# Designing a minibinder against glucosamine 6-phosphate N-acetyltransferase

The target is a fungal glucosamine 6-phosphate N-acetyltransferase, an enzyme in the pathway that makes UDP-N-acetylglucosamine.

Target sequence: MSTISLPSELTSALPSGYGIRRLQKTDKADFLAVLSVLTTVGDIPDPAWNDRFEYIAKNEDTYTILCITDEAGQVCATGSLIVERKFIRNCGLVGHIEDIAVAKDKQGKRLGLRMIQALDHIAEQAGCYKSILDCSESNKGFYEKCGFKFAGVEMAHYYSK

Starting minibinder, 81 residues: SFDFTGMTAEEAEDMFLEVLHDQGSAHDALIVIDSDSEALIRALAAWIAEMYGKKASLAFGRSVKNGRRVNDLFIRIKADR

Modelled complex:
């Protein structure tokens, strides 16, 4: 499991005693609880968890999943970066920021902001020429303050039925 | 609830945007903000109403928190569809 490298300014901006690190296999319960703030996660049996975790861990040049830990070491925020390899822009890279979640009792501590800053930094350090995300219209102002600009709309086709 | 006591209007706007973001977008956001400054609560409410229009429903209240009277702002932001 690789150590992440983040600017000291970012890690110092977390509340006292908080840390930021990669997701670990042993984080299952805490991570899934935090992620459930976003949508239904469902019951994930250990074999499915282990299989998905190992796939992501084997592909760390593509997938980065971060956790913010509180002063007790408990996971209280999560976020993901996916580095897309393309042929355009001379085999360019694009970072996709996904699944930002903050535990309900830890909201309002800027943890979502710090997570976005960390993932954006990692995308830049990996050589991505941009980072992109999709957000609700209500969150446009928040991401603009994070340095993102409107770039288009998301279109989705759900495969069920 | 979230305590915004001591914030400037700009700090309160930024923190509201962060709190709204942290709520997620799967359902309507239900946010309660408190401050000992009625002026801040009124300014923040006006700013939210301007920014979110008819997506925002706002109500004012007063309560006692830690033995002190505070001004409450109750906020509902409709989920995007």
């Amino acid at each position: 499991m690789s150590t992440i490298s983040l600017p000291s300014e970012l890690t110092s901006a977390l509340p006292s005693g908080y840390g930021i690190r990669r997701l670990q296999k042993t984080d299952k319960a805490d991570f899934l609880a935090v992620l459930s703030v976003l949508t239904t996660v469902g019951d994930i049996p250990d074999p499915a968890w282990n299989d998905r975790f190992e796939y992501i861990a084997k592909n760390e040049d593509t997938y980065t999943i971060l956790c913010i830990t509180d002063e007790a070491g408990q996971v209280c925020a999560t976020g993901s970066l996916i580095v897309e390899r393309k042929f355009i822009r001379n085999c360019g890279l694009v970072g996709h920021i996904e699944d930002i979640a903050v535990a309900k009792d830890k909201q309002g501590k800027r943890l979502g902001l710090r997570m976005i800053q960390a993932l954006d930094h990692i995308a830049e350090q990996a050589g991505c020429y941009k980072s992109i995300l999709d957000c609700s219209e209500s969150n446009k102002g928040f991401y603009e303050k994070c340095g993102f600009k409107f770039a288009g709309v998301e279109m989705a086709h759900y495969y069920s039925k | 609830s979230f305590d915004f006591t001591g914030m400037t209007a700009e700090e309160a706007e930024d923190m509201f945007l962060e709190v709204l973001h942290d709520q997620g977008s799967a359902h309507d956001a239900l946010i309660v903000i408190d401050s000992d400054s009625e002026a801040l609560i009124r300014a923040l409410a006006a700013w939210i109403a301007e920014m979110y229009g008819k997506k925002a429903s706002l109500a004012f209240g007063r309560s006692v928190k830690n033995g002190r009277r505070v001004n409450d702002l109750f906020i509902r932001i409709k989920a995007d569809r």

The site on the target includes a loop from Q107 to R110, the helix beginning at L111, and nearby I100 and V102. Another helix supplies S138, the aromatic F142 and Y143, and the positively charged K145. All structures and outcomes here are computed rather than measured, with each replacement's effect inferred from a predicted complex.

## H21->F

What happens when phenylalanine replaces H21 in the binder's first helix?

Result: Predicted affinity is about the same. Histidine lies against target I100, N139, F142 and Y143 and hydrogen-bonds to Y143. Phenylalanine keeps those neighbours and adds G112 and I116, but the Y143 bond goes, as does the one from binder Q23 to target Q107. Extra packing may offset these losses. H21 stays.

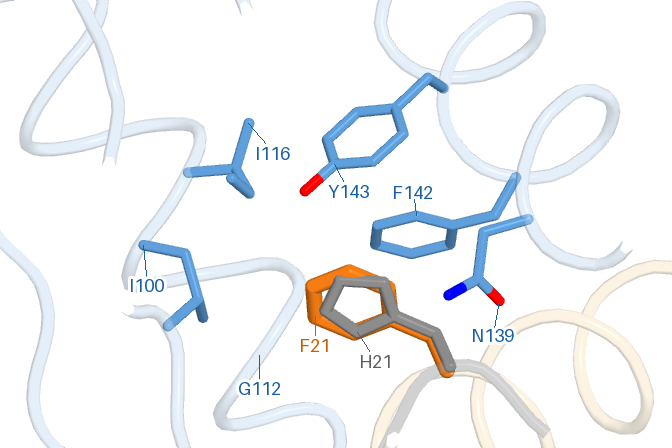
Binder H21->F, with the old side chain gray, the new one orange, and target I100, G112, I116, N139, F142 and Y143 blue. Throughout, dashed lines are the polar contacts of just the one model drawn; the description keeps to bonds found in a majority of the models.

## H21->L

How does leucine fare at the same position?

Result: This candidate also leaves predicted binding essentially unchanged. Leucine touches target G112, F142 and Y143, giving up I100, N139 and the hydrogen bond, while binder D22 gains a bond to the target's G112 backbone. A ring seems dispensable here, but the replacement is not kept.

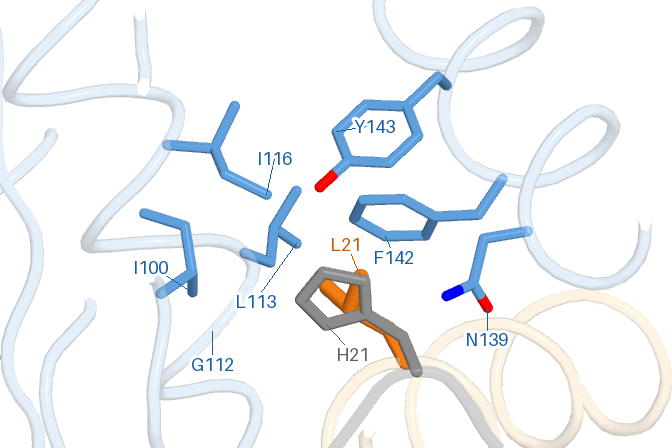
Binder H21->L near target G112, F142 and Y143.

## E18->Q

What follows from removing the charge at E18, on the binder's first helix?

Result: There is little change in predicted affinity. Glutamine rests against target R110, L113 and F142 as glutamate does, although the salt bridge to R110 disappears, along with that between binder D14 and target K145. The contacts do not explain why this costs so little. E18 remains.

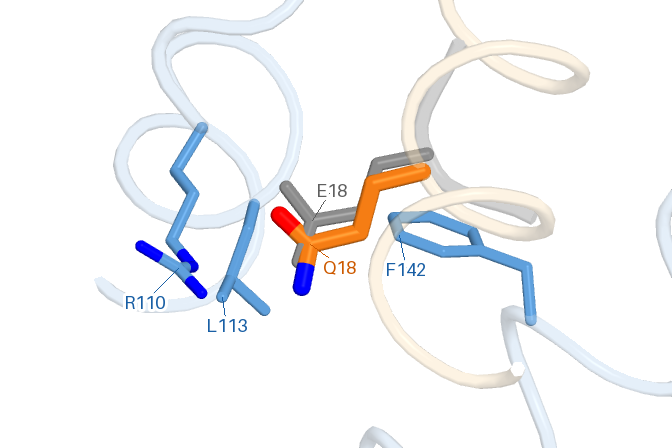
Binder E18->Q beside target R110, L113 and F142.

## D22->T

How does threonine compare with aspartate at position 22 of the same helix?

Result: The replacement is predicted to weaken binding and is dropped. Both residues contact target V102 and Q107, but threonine lacks aspartate's hydrogen bond to the G108 backbone. New bonds from threonine to Q107, and from binder E18 to the target's G112 backbone, apparently fail to compensate.

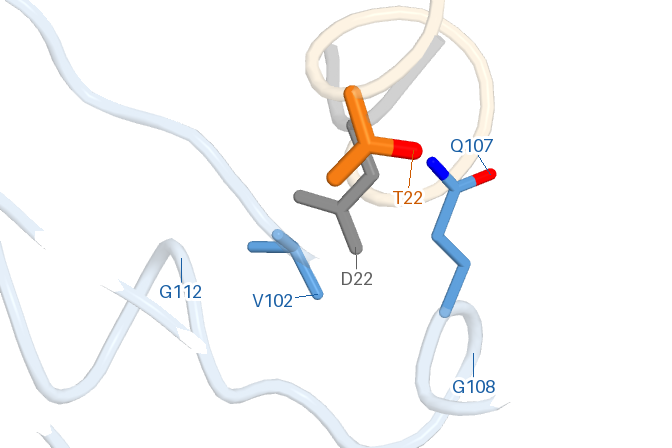
Binder D22->T with target V102, Q107, G108 and G112.

## D80->T

What does threonine do in place of D80, in a loop near the binder's end?

Result: Predicted affinity holds roughly steady. Aspartate sits against target S136 and E137 and hydrogen-bonds to the backbone of E137 and S138. Threonine makes only a hydrogen bond to S138, which suggests that this loop tolerates different polar contacts. D80 is retained.

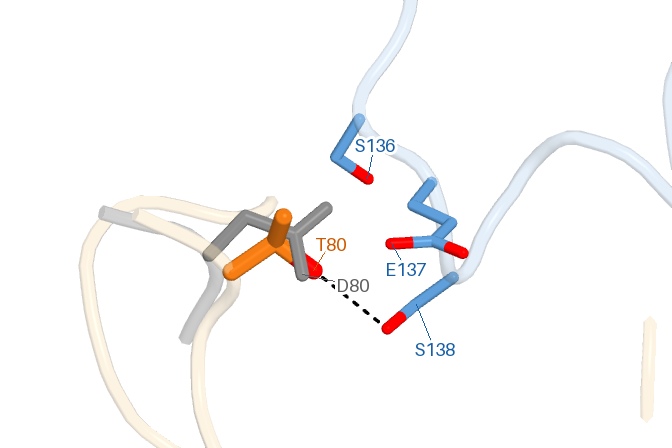
Binder D80->T next to target S136, E137 and S138.

## D22->N

What if binder D22 becomes asparagine, its neutral counterpart?

Result: Predicted affinity is far lower, and the candidate is set aside. The binder can no longer be placed reliably on the target, so no new contacts can be described. Since the two side chains are similar in shape, the negative charge probably matters near the target's G108 backbone.

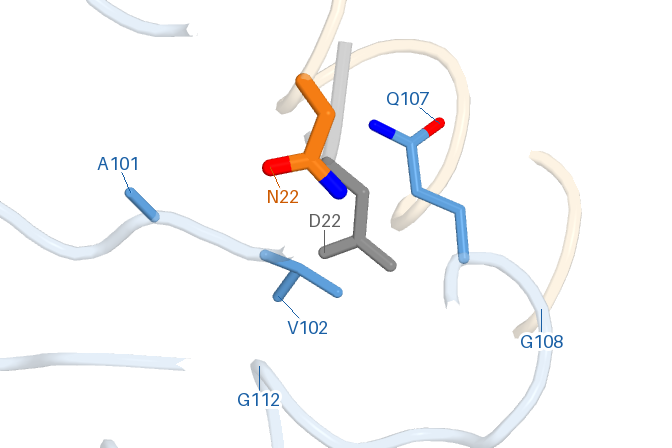
Binder D22->N and target A101, V102, Q107, G108 and G112.

## M15->A

What is the effect of trimming M15, in the binder's first helix, to alanine?

Result: Binding is predicted to stay much as it is. Methionine leans on target G108 and R110, whereas alanine has no consistent partner, so that packing appears to contribute little. The best design so far keeps M15.

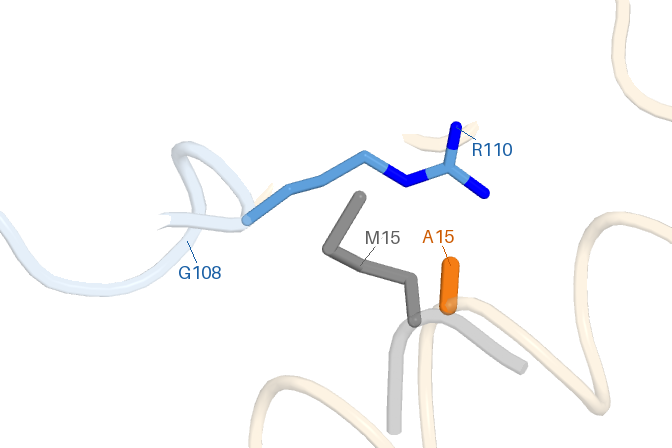
Binder M15->A near target G108 and R110.

## D22->I

How does a hydrophobic isoleucine do at binder position 22?

Result: It is predicted to weaken binding greatly and is discarded. The modelled complex is too uncertain to interpret. Isoleucine's side chain cannot reproduce aspartate's hydrogen bond to target G108, and like threonine and asparagine it lacks the charge, a plausible common cause.

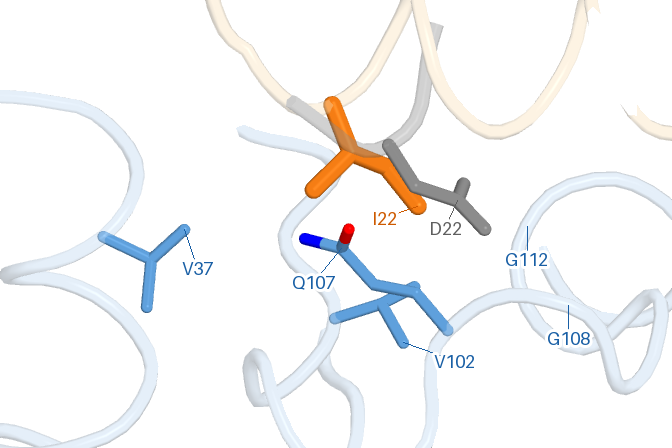
Binder D22->I with target V37, V102, Q107, G108 and G112.

## Y52->T

What happens when Y52, in the binder's second helix, becomes threonine?

Result: This candidate has lower predicted affinity, so Y52 stays. Tyrosine lies against target S138 and hydrogen-bonds to its backbone, while threonine, probably too short, makes no lasting contact. Binder F2 also leaves target G108, and binder D80 loses its bond to the S138 backbone.

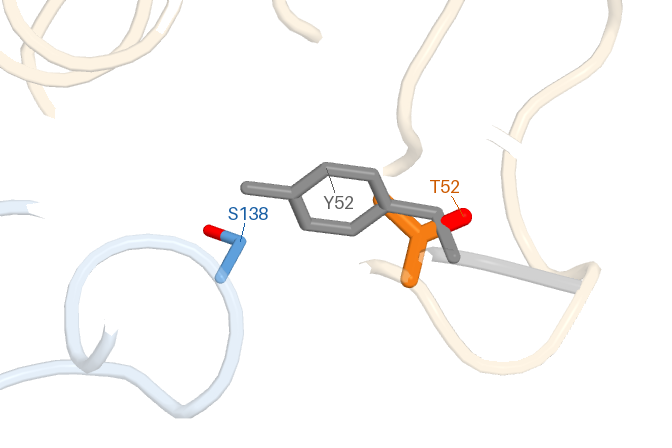
Binder Y52->T beside target S138.

## E18->D

What comes of shortening binder E18 while keeping its charge?

Result: The replacement is predicted to strengthen binding, making this the best design so far. Aspartate gives up target L113, still touches R110 and F142, and forms salt bridges with K145 as well as R110. Binder D14 gains a salt bridge to R110 and a backbone hydrogen bond to K145, and binder K55 pairs with target E137. The shorter acid may organise a better charge network, outweighing the loss of binder Y52's bond to the target's S138 backbone.

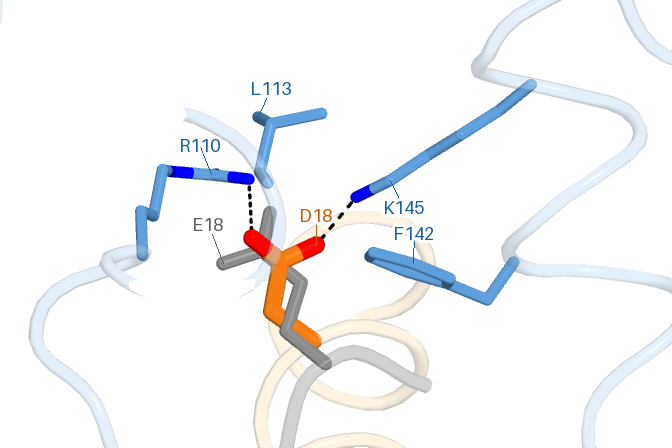
Binder E18->D among target R110, L113, F142 and K145.

## A26->E

With D18 carried forward, what does glutamate do at binder loop position 26?

Result: Predicted affinity is comparable to that of the best design so far. Alanine only grazes target L38, whereas glutamate contacts and hydrogen-bonds to T39. The salt bridge from binder K55 to target E137 is lost, perhaps cancelling any benefit. A26 remains.

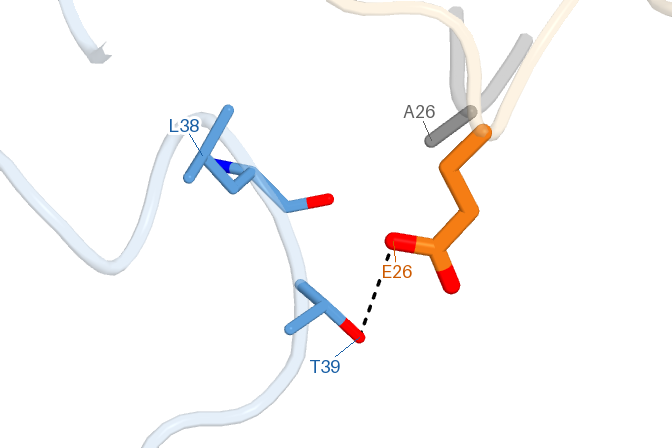
Binder A26->E next to target L38 and T39.

## D22->E

How does a longer acid fare at binder position 22?

Result: Predicted affinity is higher, and E22 joins D18 in the best design so far. Aspartate in the D18 design contacts target V102 and Q107, with a backbone hydrogen bond to Q107. Glutamate keeps these and adds bonds to the target backbone at G108, L111 and G112, though binder K55 loses its salt bridge to target E137. Backbone NH groups at the start of a helix often welcome a negative charge, and the extra length likely brings the carboxylate within their reach.

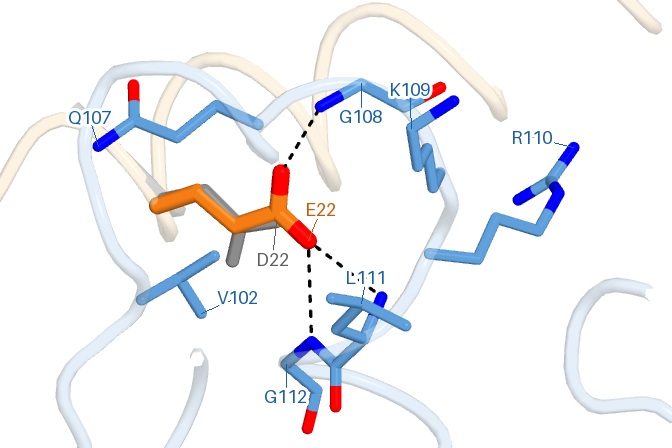
Binder D22->E with target V102 and the stretch from Q107 to G112.

## Y52->F

What if binder Y52 loses its hydroxyl group?

Result: No appreciable change in binding is predicted. In the best design so far, tyrosine again hydrogen-bonds to the backbone of target S138. Phenylalanine loses that bond but still rests on S138. Taken with the threonine candidate, this suggests that the ring matters more than the hydroxyl. Y52 is retained.

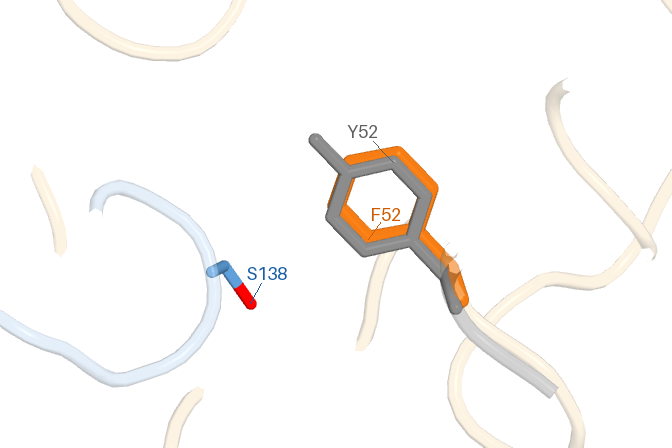
Binder Y52->F beside target S138.

## V19->H

What does histidine do in place of V19, in the binder's first helix?

Result: Predicted affinity falls sharply, and V19 stays. Valine just brushes target G108, while histidine sits more fully against it. The larger side chain may crowd the loop that binder E22 engages, but the contacts alone do not explain so large a drop.

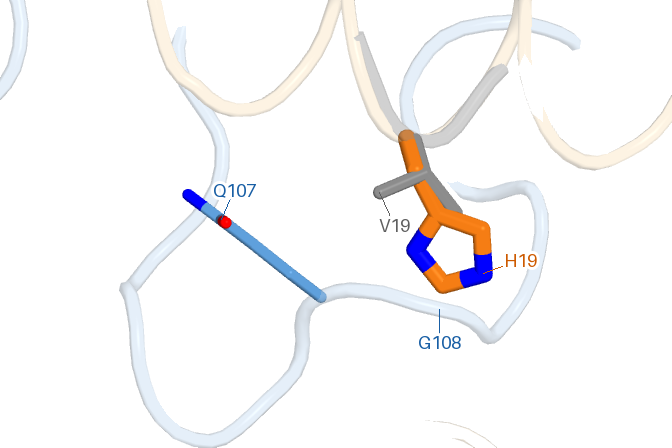
Binder V19->H near target Q107 and G108.

## D18->L

How does leucine compare with aspartate at binder position 18?

Result: Much weaker binding is predicted, with no dependable placement of the binder, so D18 is kept. Leucine cannot form aspartate's salt bridges with target R110 and K145. Because neutral glutamine is tolerated in the starting design, the cause may be a nonpolar group among these charges, beyond the loss of charge alone.

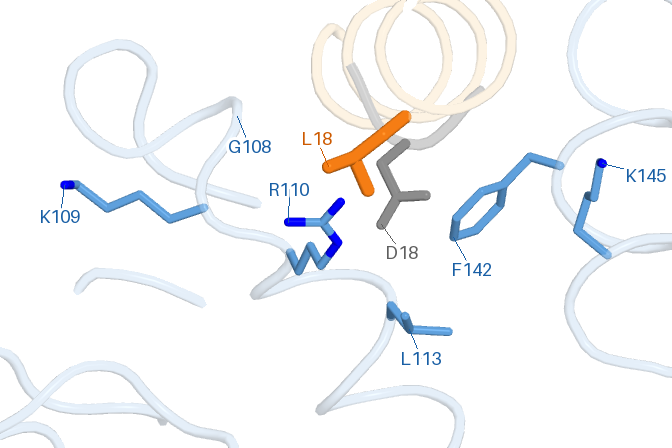
Binder D18->L among target R110, L113, F142 and K145.

## The final design and what the target wants

The best design overall carries E18->D/D22->E. Its predicted affinity is far higher than that of the starting design, and its interface is modelled with confidence.

Final sequence: SFDFTGMTAEEAEDMFLDVLHEQGSAHDALIVIDSDSEALIRALAAWIAEMYGKKASLAFGRSVKNGRRVNDLFIRIKADR

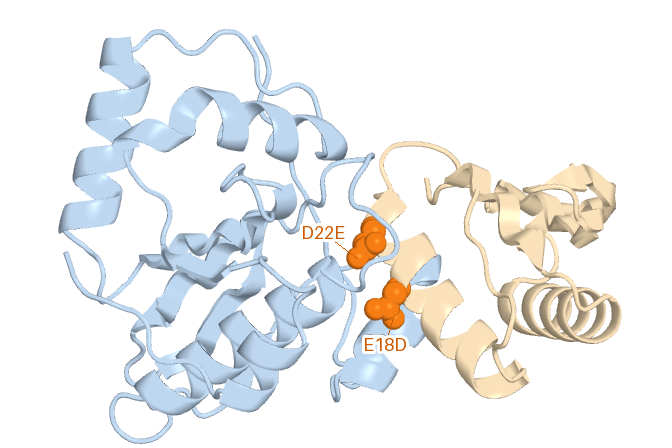
The whole final complex, with the target pale blue, the binder pale orange and the side chains from E18->D/D22->E as orange spheres.

The predictions favor an interface carried by the binder's first helix, with acids of particular lengths. Position 22 does best with glutamate, which reaches the target backbone at G108, L111 and G112. Position 18 does best with aspartate, which joins binder D14 in pairing with target R110 and K145.

Binder position 21 accepts histidine, phenylalanine or leucine against target F142 and Y143, and position 52 on the second helix favors an aromatic ring against target S138. Binder positions 15, 26 and 80 each tolerate the replacement tried there, with no predicted gain.

The choices to avoid, according to the predictions, are an uncharged residue at binder position 22, leucine at 18, histidine in place of the compact valine at 19, and a short side chain such as threonine at 52.